The target was a bacterial RelE/ParE family toxin from a type II toxin-antitoxin system.

Target sequence: MSYQVLVGHEAEKTIVKLDRTTAGRIRDQIRKIAANPFDPRISNQLKMTPEKRYSRVGDWRIVYEVNEIQKVIDVSAVQHRSRVYKELKK

Starting antibody Fv, numbered sequentially along each chain: VH: QVQLVQSGAEVKKPGSSVKVSCKASGYTSDDTSVHWVRQAPGQGLEWMGEILPSSGDTDYNQRFKGRVTITADESTSTAYMELSSLRSEDTAVYYCARHDWSGDSYISIWGQGTLVTVSS VL: DIVMTQTPLSLSVTPGQPASISCRSSQSDSEDPSDNELHWYLQKPGQSPQLLIYEVSNRASGVPDRFSGSGSGTDFTLKISRVEAEDVGVYYCMQELDDTFTFGQGTKLEIK

This is the structural model for those sequences.
Amino acid sequence: MSYQVLVGHEAEKTIVKLDRTTAGRIRDQIRKIAANPFDPRISNQLKMTPEKRYSRVGDWRIVYEVNEIQKVIDVSAVQHRSRVYKELKK
Amino acid sequence: QVQLVQSGAEVKKPGSSVKVSCKASGYTSDDTSVHWVRQAPGQGLEWMGEILPSSGDTDYNQRFKGRVTITADESTSTAYMELSSLRSEDTAVYYCARHDWSGDSYISIWGQGTLVTVSS
Amino acid sequence: DIVMTQTPLSLSVTPGQPASISCRSSQSDSEDPSDNELHWYLQKPGQSPQLLIYEVSNRASGVPDRFSGSGSGTDFTLKISRVEAEDVGVYYCMQELDDTFTFGQGTKLEIK
């Protein structure tokens, strides 16, 4: 079955500021992540923060962690590709 | 269908500047970057820089830093690239490029190119 | 500074035969956590570049399945299983790294 997705406050703030087409595509990708968060077609492991994964939507990246025990996906960031590493340094 | 239409060819003197425009039609998202790429005659492709129109944030190829300025006008769906202090080696075709939200997940929409000729 | 080195720089192929183009990145110490974004473009004579492969191995829309991409780290390959006359042009790899985009020098493919 699919995972429960929790979209963090900062990620949600970013999504609501995007144009509706971009925001819609990001939310569609989050649904795909919920169905299979390790699908190699959509999911990548971050080298510097291996507990985190990301998925791509155009110039945007959805950064998340998977709690396998709770079946929860925590979406911690939605960031432009040029800013993704700044989020991970924190 | 999304198209990028660039301004026409230009002939410039050394030391002057050129400003090339890139207008998007059929696609109005300001949340995808516009890239500028040039190609000197008989040569390969060279990335110059990019702008994210929604924020105005830019990134430039270090080779061109200080000579290139990329801007965008959201109200007209148009991006601009200005190259200053022109030299004969700047003779090239200049392209703009960006994502196609109707199809590919990457940069696939290219303008037709703008020939800039720098000669005395 | 990242340098993308393509080999060969020129390739002459009999129609129906395979072709292979290599792309090597000079990078060794990237700080970019979303690294290894390697893409392939084709520029046919007199045309703007067109996307063939994105993110190493994904075919762009409308690209025939005879085109495939592979690789990891610093070494990447574009393969054409059966070259056709429409495949002539210059092939470029491009790497997105450290907020910059770097093209290889190009590989000219001709039919012989």

Every structure and binding effect described here was computed, not measured.

## Trial 1: light D32F

Light D32, in CDR-L1, had no consistent contact with the target. The predicted effect of D32F on binding was favorable, and the variant became the parent, the design on which further mutations were made. The phenylalanine only grazed target Y85 and L88, while light S34 gained a hydrogen bond to target Y54. Removing a charge beside this hydrophobic patch may have mattered more than direct packing.

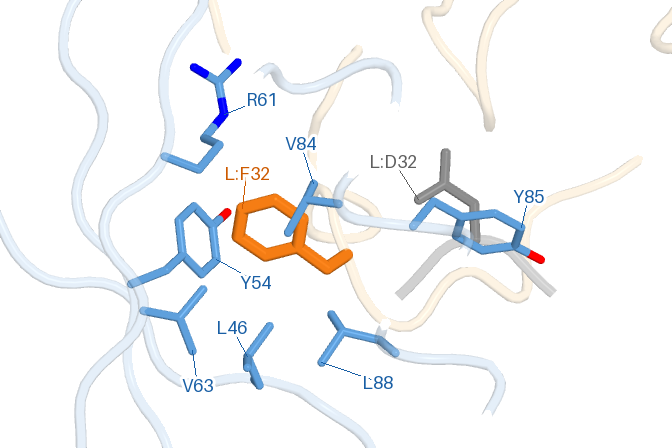
Light D32F near target Y85 and L88, with the old side chain overlaid in gray, the new one orange and target residues blue. Here and below, any dashes link polar atoms that lie close in one sampled model; the text goes by what most predictions agree on, which may be fewer bonds.

## Trial 2: light E31F

Light E31, in the same loop, rested against target M48. In the E31F variant, the modelled interaction was weakened. The new residue reached target M48, Y85, L88 and K89, but contacts elsewhere disappeared, including hydrogen bonds to target T22 and Y54. Fitting the ring probably disturbed the wider interface.

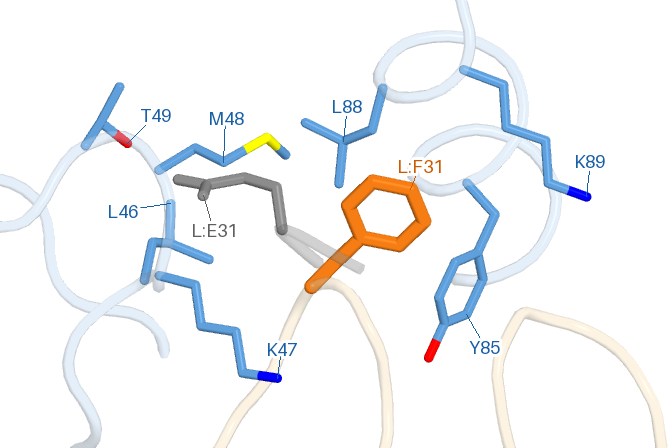
Light E31F with target M48, Y85, L88 and K89.

## Trial 3: light S34E

Light S34 lay against target Y54 and hydrogen-bonded to it. Relative to the parent, S34E reduced predicted binding. The glutamate only brushed Y54, suggesting that it fitted less well than serine, and heavy S29 lost its hydrogen bond to target T22.

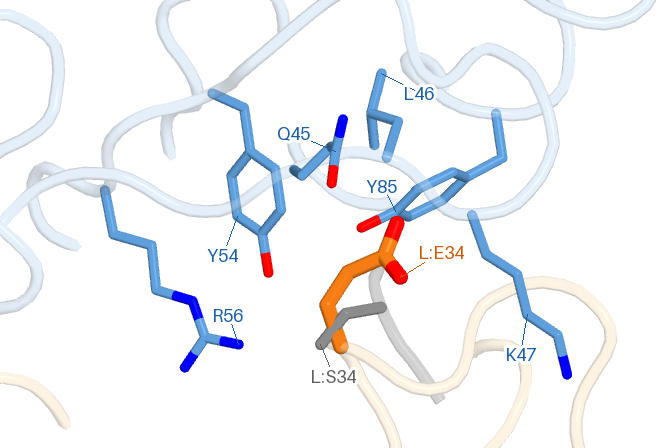
Light S34E near target K47 and Y54.

## Trial 4: heavy E50R

Heavy E50, in CDR-H2, formed a salt bridge with target R81. Of the parent and the E50R variant, the parent was by far the better predicted binder. The variant could not be placed reliably on the target. The charge reversal likely turned attraction to R81 into repulsion.

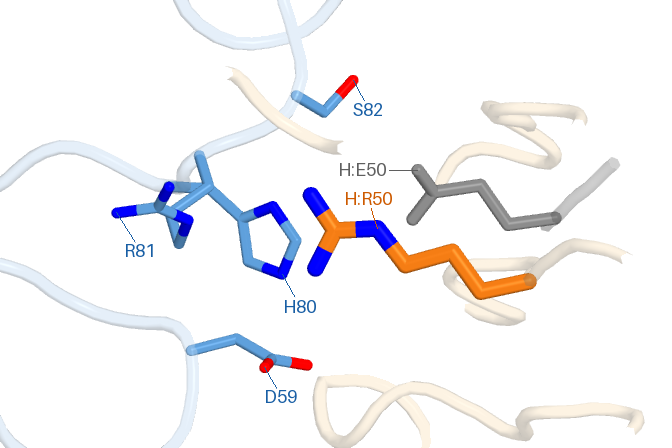
Heavy E50R with target H80 and R81.

## Trial 5: heavy D31L

Heavy D31, in CDR-H1, touched target L18, T22 and W60 and hydrogen-bonded to the backbone of target D19, despite their like charges. D31L was predicted to weaken binding greatly. No dependable model of the complex emerged. Leucine's side chain cannot accept a hydrogen bond, a loss that plausibly outweighed any relief from repulsion.

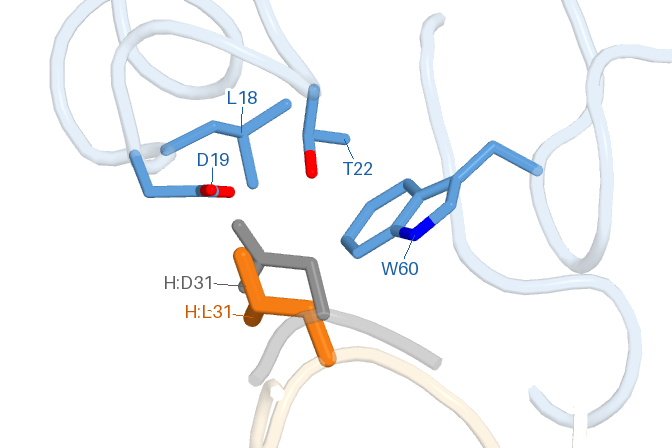
Heavy D31L among target L18, D19, T22 and W60.

## Trial 6: heavy W101L + light S34T

Heavy W101, in CDR-H3, lay against target T22 and R25, and light S34 hydrogen-bonded to target Y54. With W101L + S34T, computed binding appeared essentially unaffected. The leucine scarcely reached R25, and the threonine made no lasting contact. New salt bridges, from heavy D59 to target K86 and light D29 to target K47, may have compensated. The parent was retained.

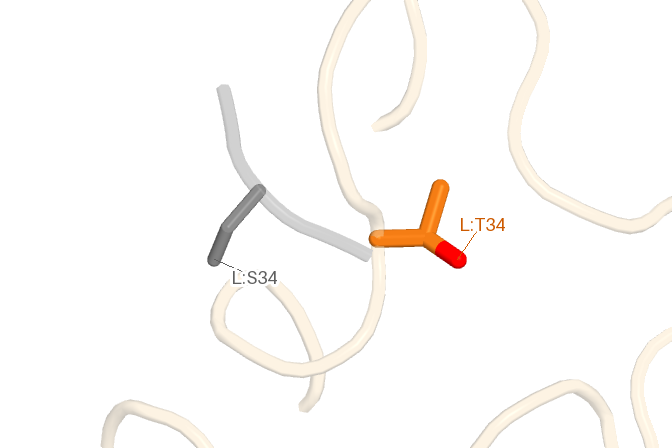
Light S34T with the old binder overlaid and no target residue close enough to draw.

## Trial 7: light D98G

Light D98, in CDR-L3, touched and hydrogen-bonded to target Y85. The binding prediction for D98G was favorable, and this variant became the parent. The glycine backbone hydrogen-bonded to target R81, and light N36 gained a backbone hydrogen bond to target R56. Removing the aspartate may have let the loops settle more comfortably.

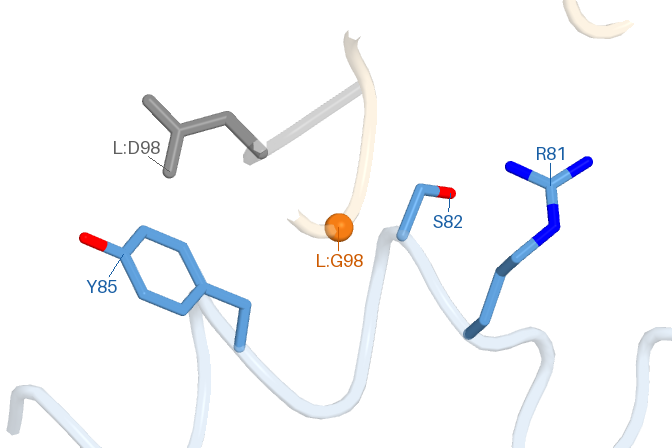
Light D98G beside target R81, S82 and Y85.

## Trial 8: heavy H99V + light E37Q

Heavy H99, in CDR-H3, touched target G58, while light E37, in CDR-L1, hydrogen-bonded to target Y54 and formed a salt bridge with R56. In the H99V + E37Q variant, the predicted interaction was weakened. The valine only skimmed target D59, and the glutamine met R56 without a complementary charge. Either loss could have been responsible.

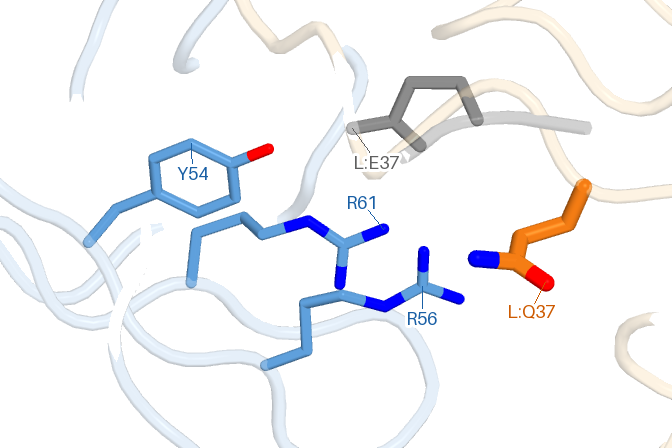
Light E37Q with target Y54, R56 and R61.

## Trial 9: heavy S33F + light P33S

Heavy S33, in CDR-H1, hydrogen-bonded to target H80 and, through its backbone, to target D59. Light P33, in CDR-L1, leaned on target Y85. Relative to the parent, S33F + P33S sharply reduced modelled binding. The phenylalanine pressed against target D59, H80 and R81 without the H80 hydrogen bond, and the new serine merely grazed target Y54. Crowding a polar site was a plausible cause, although this trial did not separate the mutations.

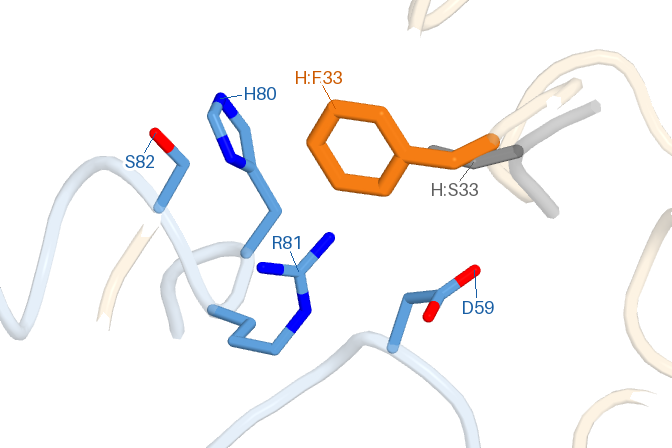
Heavy S33F with target D59, H80 and R81.

## Trial 10: light H39E

Light H39, in CDR-L1, made no persistent target contact. Between the parent and H39E, the binding prediction favored the parent. The glutamate made none either, and light E96 lost its salt bridge to target R61, so the effect was probably indirect.

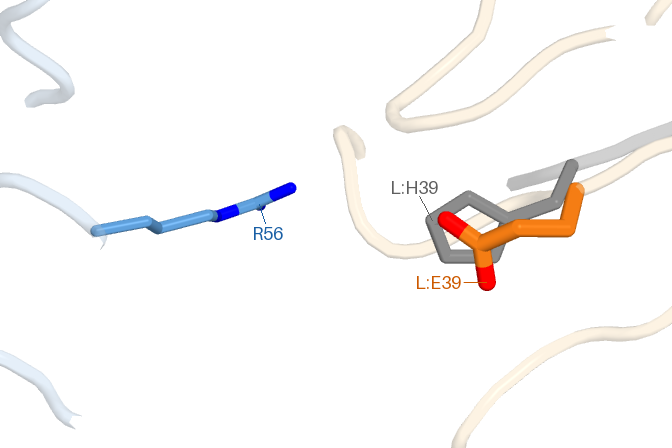
Light H39E and target R56.

## Trial 11: heavy D30S + light G98W

Heavy D30, in CDR-H1, hardly touched target D19, and light G98 had its backbone hydrogen bond to target R81. D30S + G98W improved predicted binding, and both were carried forward. The serine remained peripheral. The tryptophan kept the backbone bond and nestled against target L46, Y54, R61, R81, V84 and Y85. A broad indole suits such a mix of aliphatic, aromatic and arginine side chains, but neither mutation was tested alone, so the gain belonged to the pair.

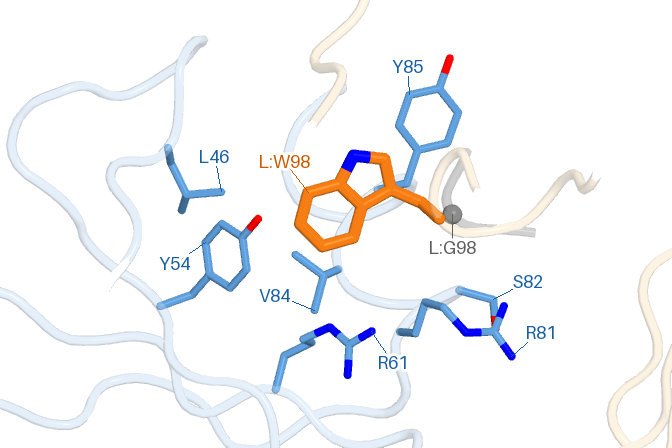
Light G98W among target L46, Y54, R61, R81, V84 and Y85.

## Trial 12: heavy D59N

Heavy D59, in CDR-H2, hydrogen-bonded to target S82 and formed a salt bridge with target K86. With D59N, computed binding appeared diminished. Asparagine hydrogen-bonded to both residues but lost the salt bridge. Because the two side chains are similar in shape, charge was the likely difference.

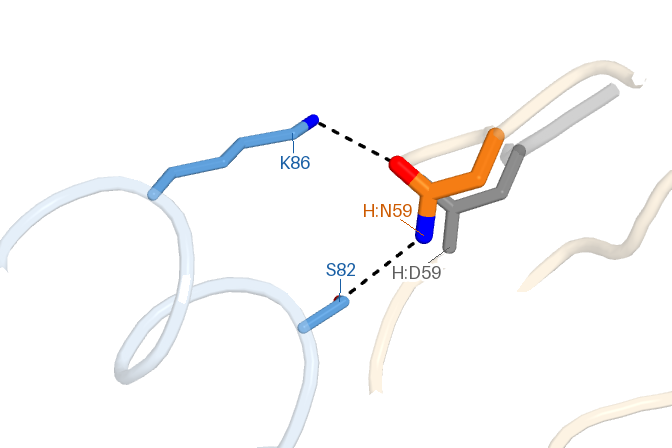
Heavy D59N with target S82 and K86.

## Trial 13: heavy Y27T + light E37Y

Heavy Y27, in CDR-H1, hydrogen-bonded to target T21, and light E37 paired with target R56. The computed effect of Y27T + E37Y on binding was unfavorable. The threonine lost contact, while the new tyrosine lay against target Y54 and R56 and hydrogen-bonded to target N44 and Y54. These additions apparently did not repay the lost salt bridge and T21 bond.

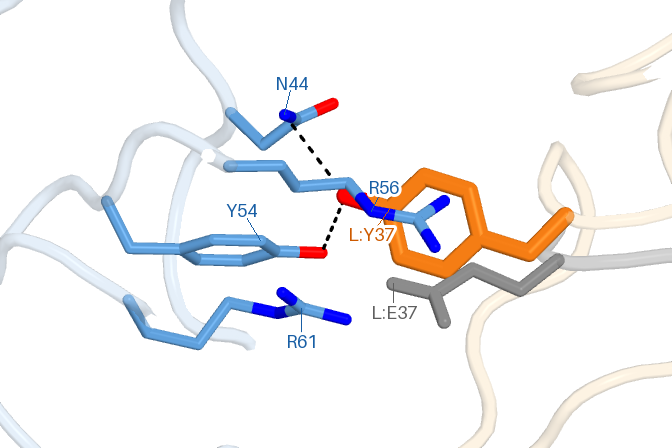
Light E37Y with target N44, Y54 and R56.

## Trial 14: light E55F

Light E55, in CDR-L2, also formed a salt bridge with target R56. In the E55F variant, the modelled interaction was roughly preserved, and the parent stayed. The ring still rested on R56. New contacts, including a hydrogen bond from light N36 to that arginine and a salt bridge from heavy D59 to target R83, may have offset the missing charge.

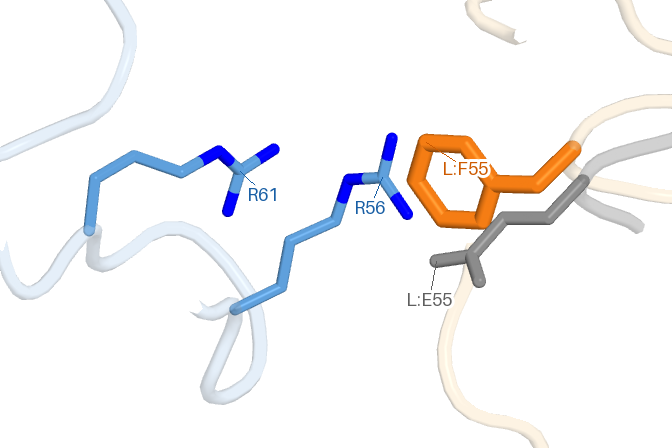
Light E55F near target R56 and R61.

## Trial 15: heavy S33M

Heavy S33 still hydrogen-bonded to target D59 and H80. On its own, S33M greatly reduced predicted binding. Like phenylalanine, methionine kept the backbone bond to D59 but traded the H80 hydrogen bond for packing. Both results suggested that this site needed a small polar residue.

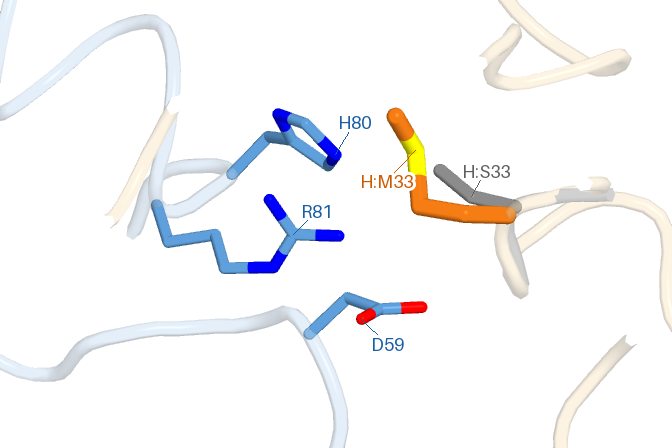
Heavy S33M with target D59, H80 and R81.

## Trial 16: light E37W + light F101Q

Light E37 paired with target R56, and light F101, in CDR-L3, lay against target R81. Of the parent and E37W + F101Q, the parent was much the better predicted binder. The tryptophan touched target Y54 and R56 with no salt bridge, and the glutamine hardly reached R81. Loosening the hold on two arginines at once may explain the large drop.

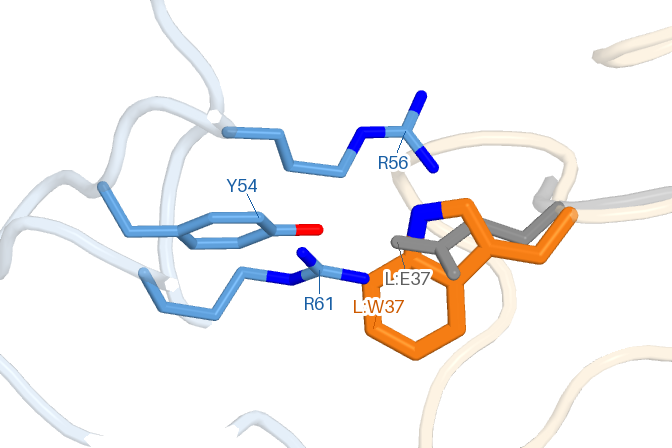
Light E37W with target Y54, R56 and R61.

## Trial 17: light D35I

Light D35, in CDR-L1, had no stable target contact in this parent, although it had paired with target K47 in the starting design. D35I weakened predicted binding. The isoleucine gained packing against target Y54, so the contacts did not explain the result.

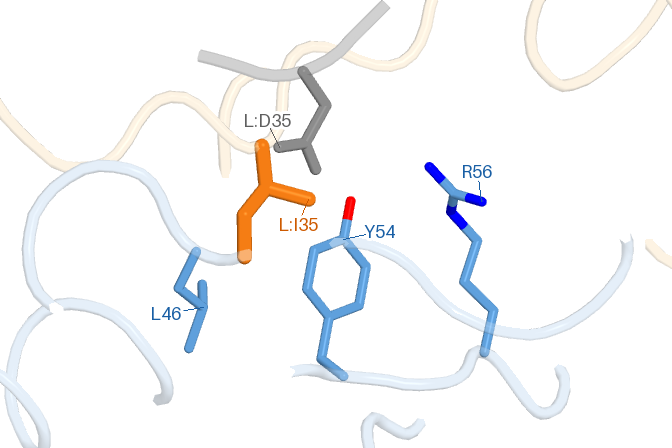
Light D35I near target L46, Y54 and R56.

## The final design and the target's preferences

The best design came from trial 11. It carried heavy D30S + light D32F + light D98W and was predicted to bind far better than the start.

Final sequences: VH: QVQLVQSGAEVKKPGSSVKVSCKASGYTSSDTSVHWVRQAPGQGLEWMGEILPSSGDTDYNQRFKGRVTITADESTSTAYMELSSLRSEDTAVYYCARHDWSGDSYISIWGQGTLVTVSS VL: DIVMTQTPLSLSVTPGQPASISCRSSQSDSEFPSDNELHWYLQKPGQSPQLLIYEVSNRASGVPDRFSGSGSGTDFTLKISRVEAEDVGVYYCMQELWDTFTFGQGTKLEIK

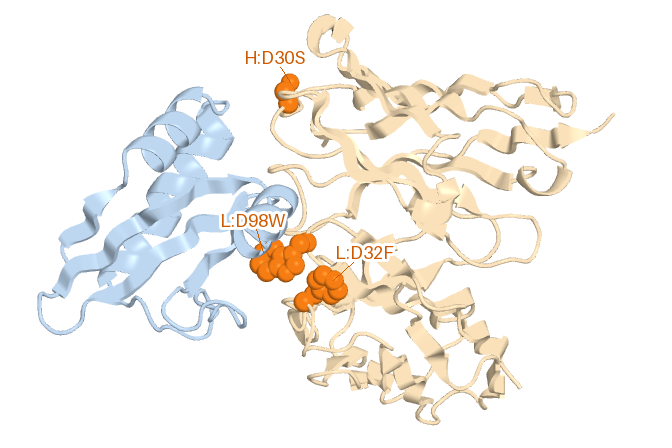
The final complex, with the target pale blue, the binder pale orange, and heavy S30, light F32 and light W98 as orange spheres.

The predictions favored acids facing the target's basic residues: heavy E50 at R81, heavy D59 at K86 and probably light E37 at R56, though E37 was only mutated in pairs. Light E96, never mutated, bridged target R61 and R81. Short hydrogen-bonding side chains were preferred at heavy 31 and 33. The best design also placed aromatics at light 32 and 98, near target Y85, and kept light F101 against target R81. Heavy W101 and light E55 made contacts but appeared replaceable.

The predictions argued against a positive charge facing target R81, hydrophobic replacements at heavy 31 or 33, and extra acids at light 34 or 39. Added packing was not enough by itself: hydrophobic residues at light 31 and 35 touched more of the target yet lowered predicted binding.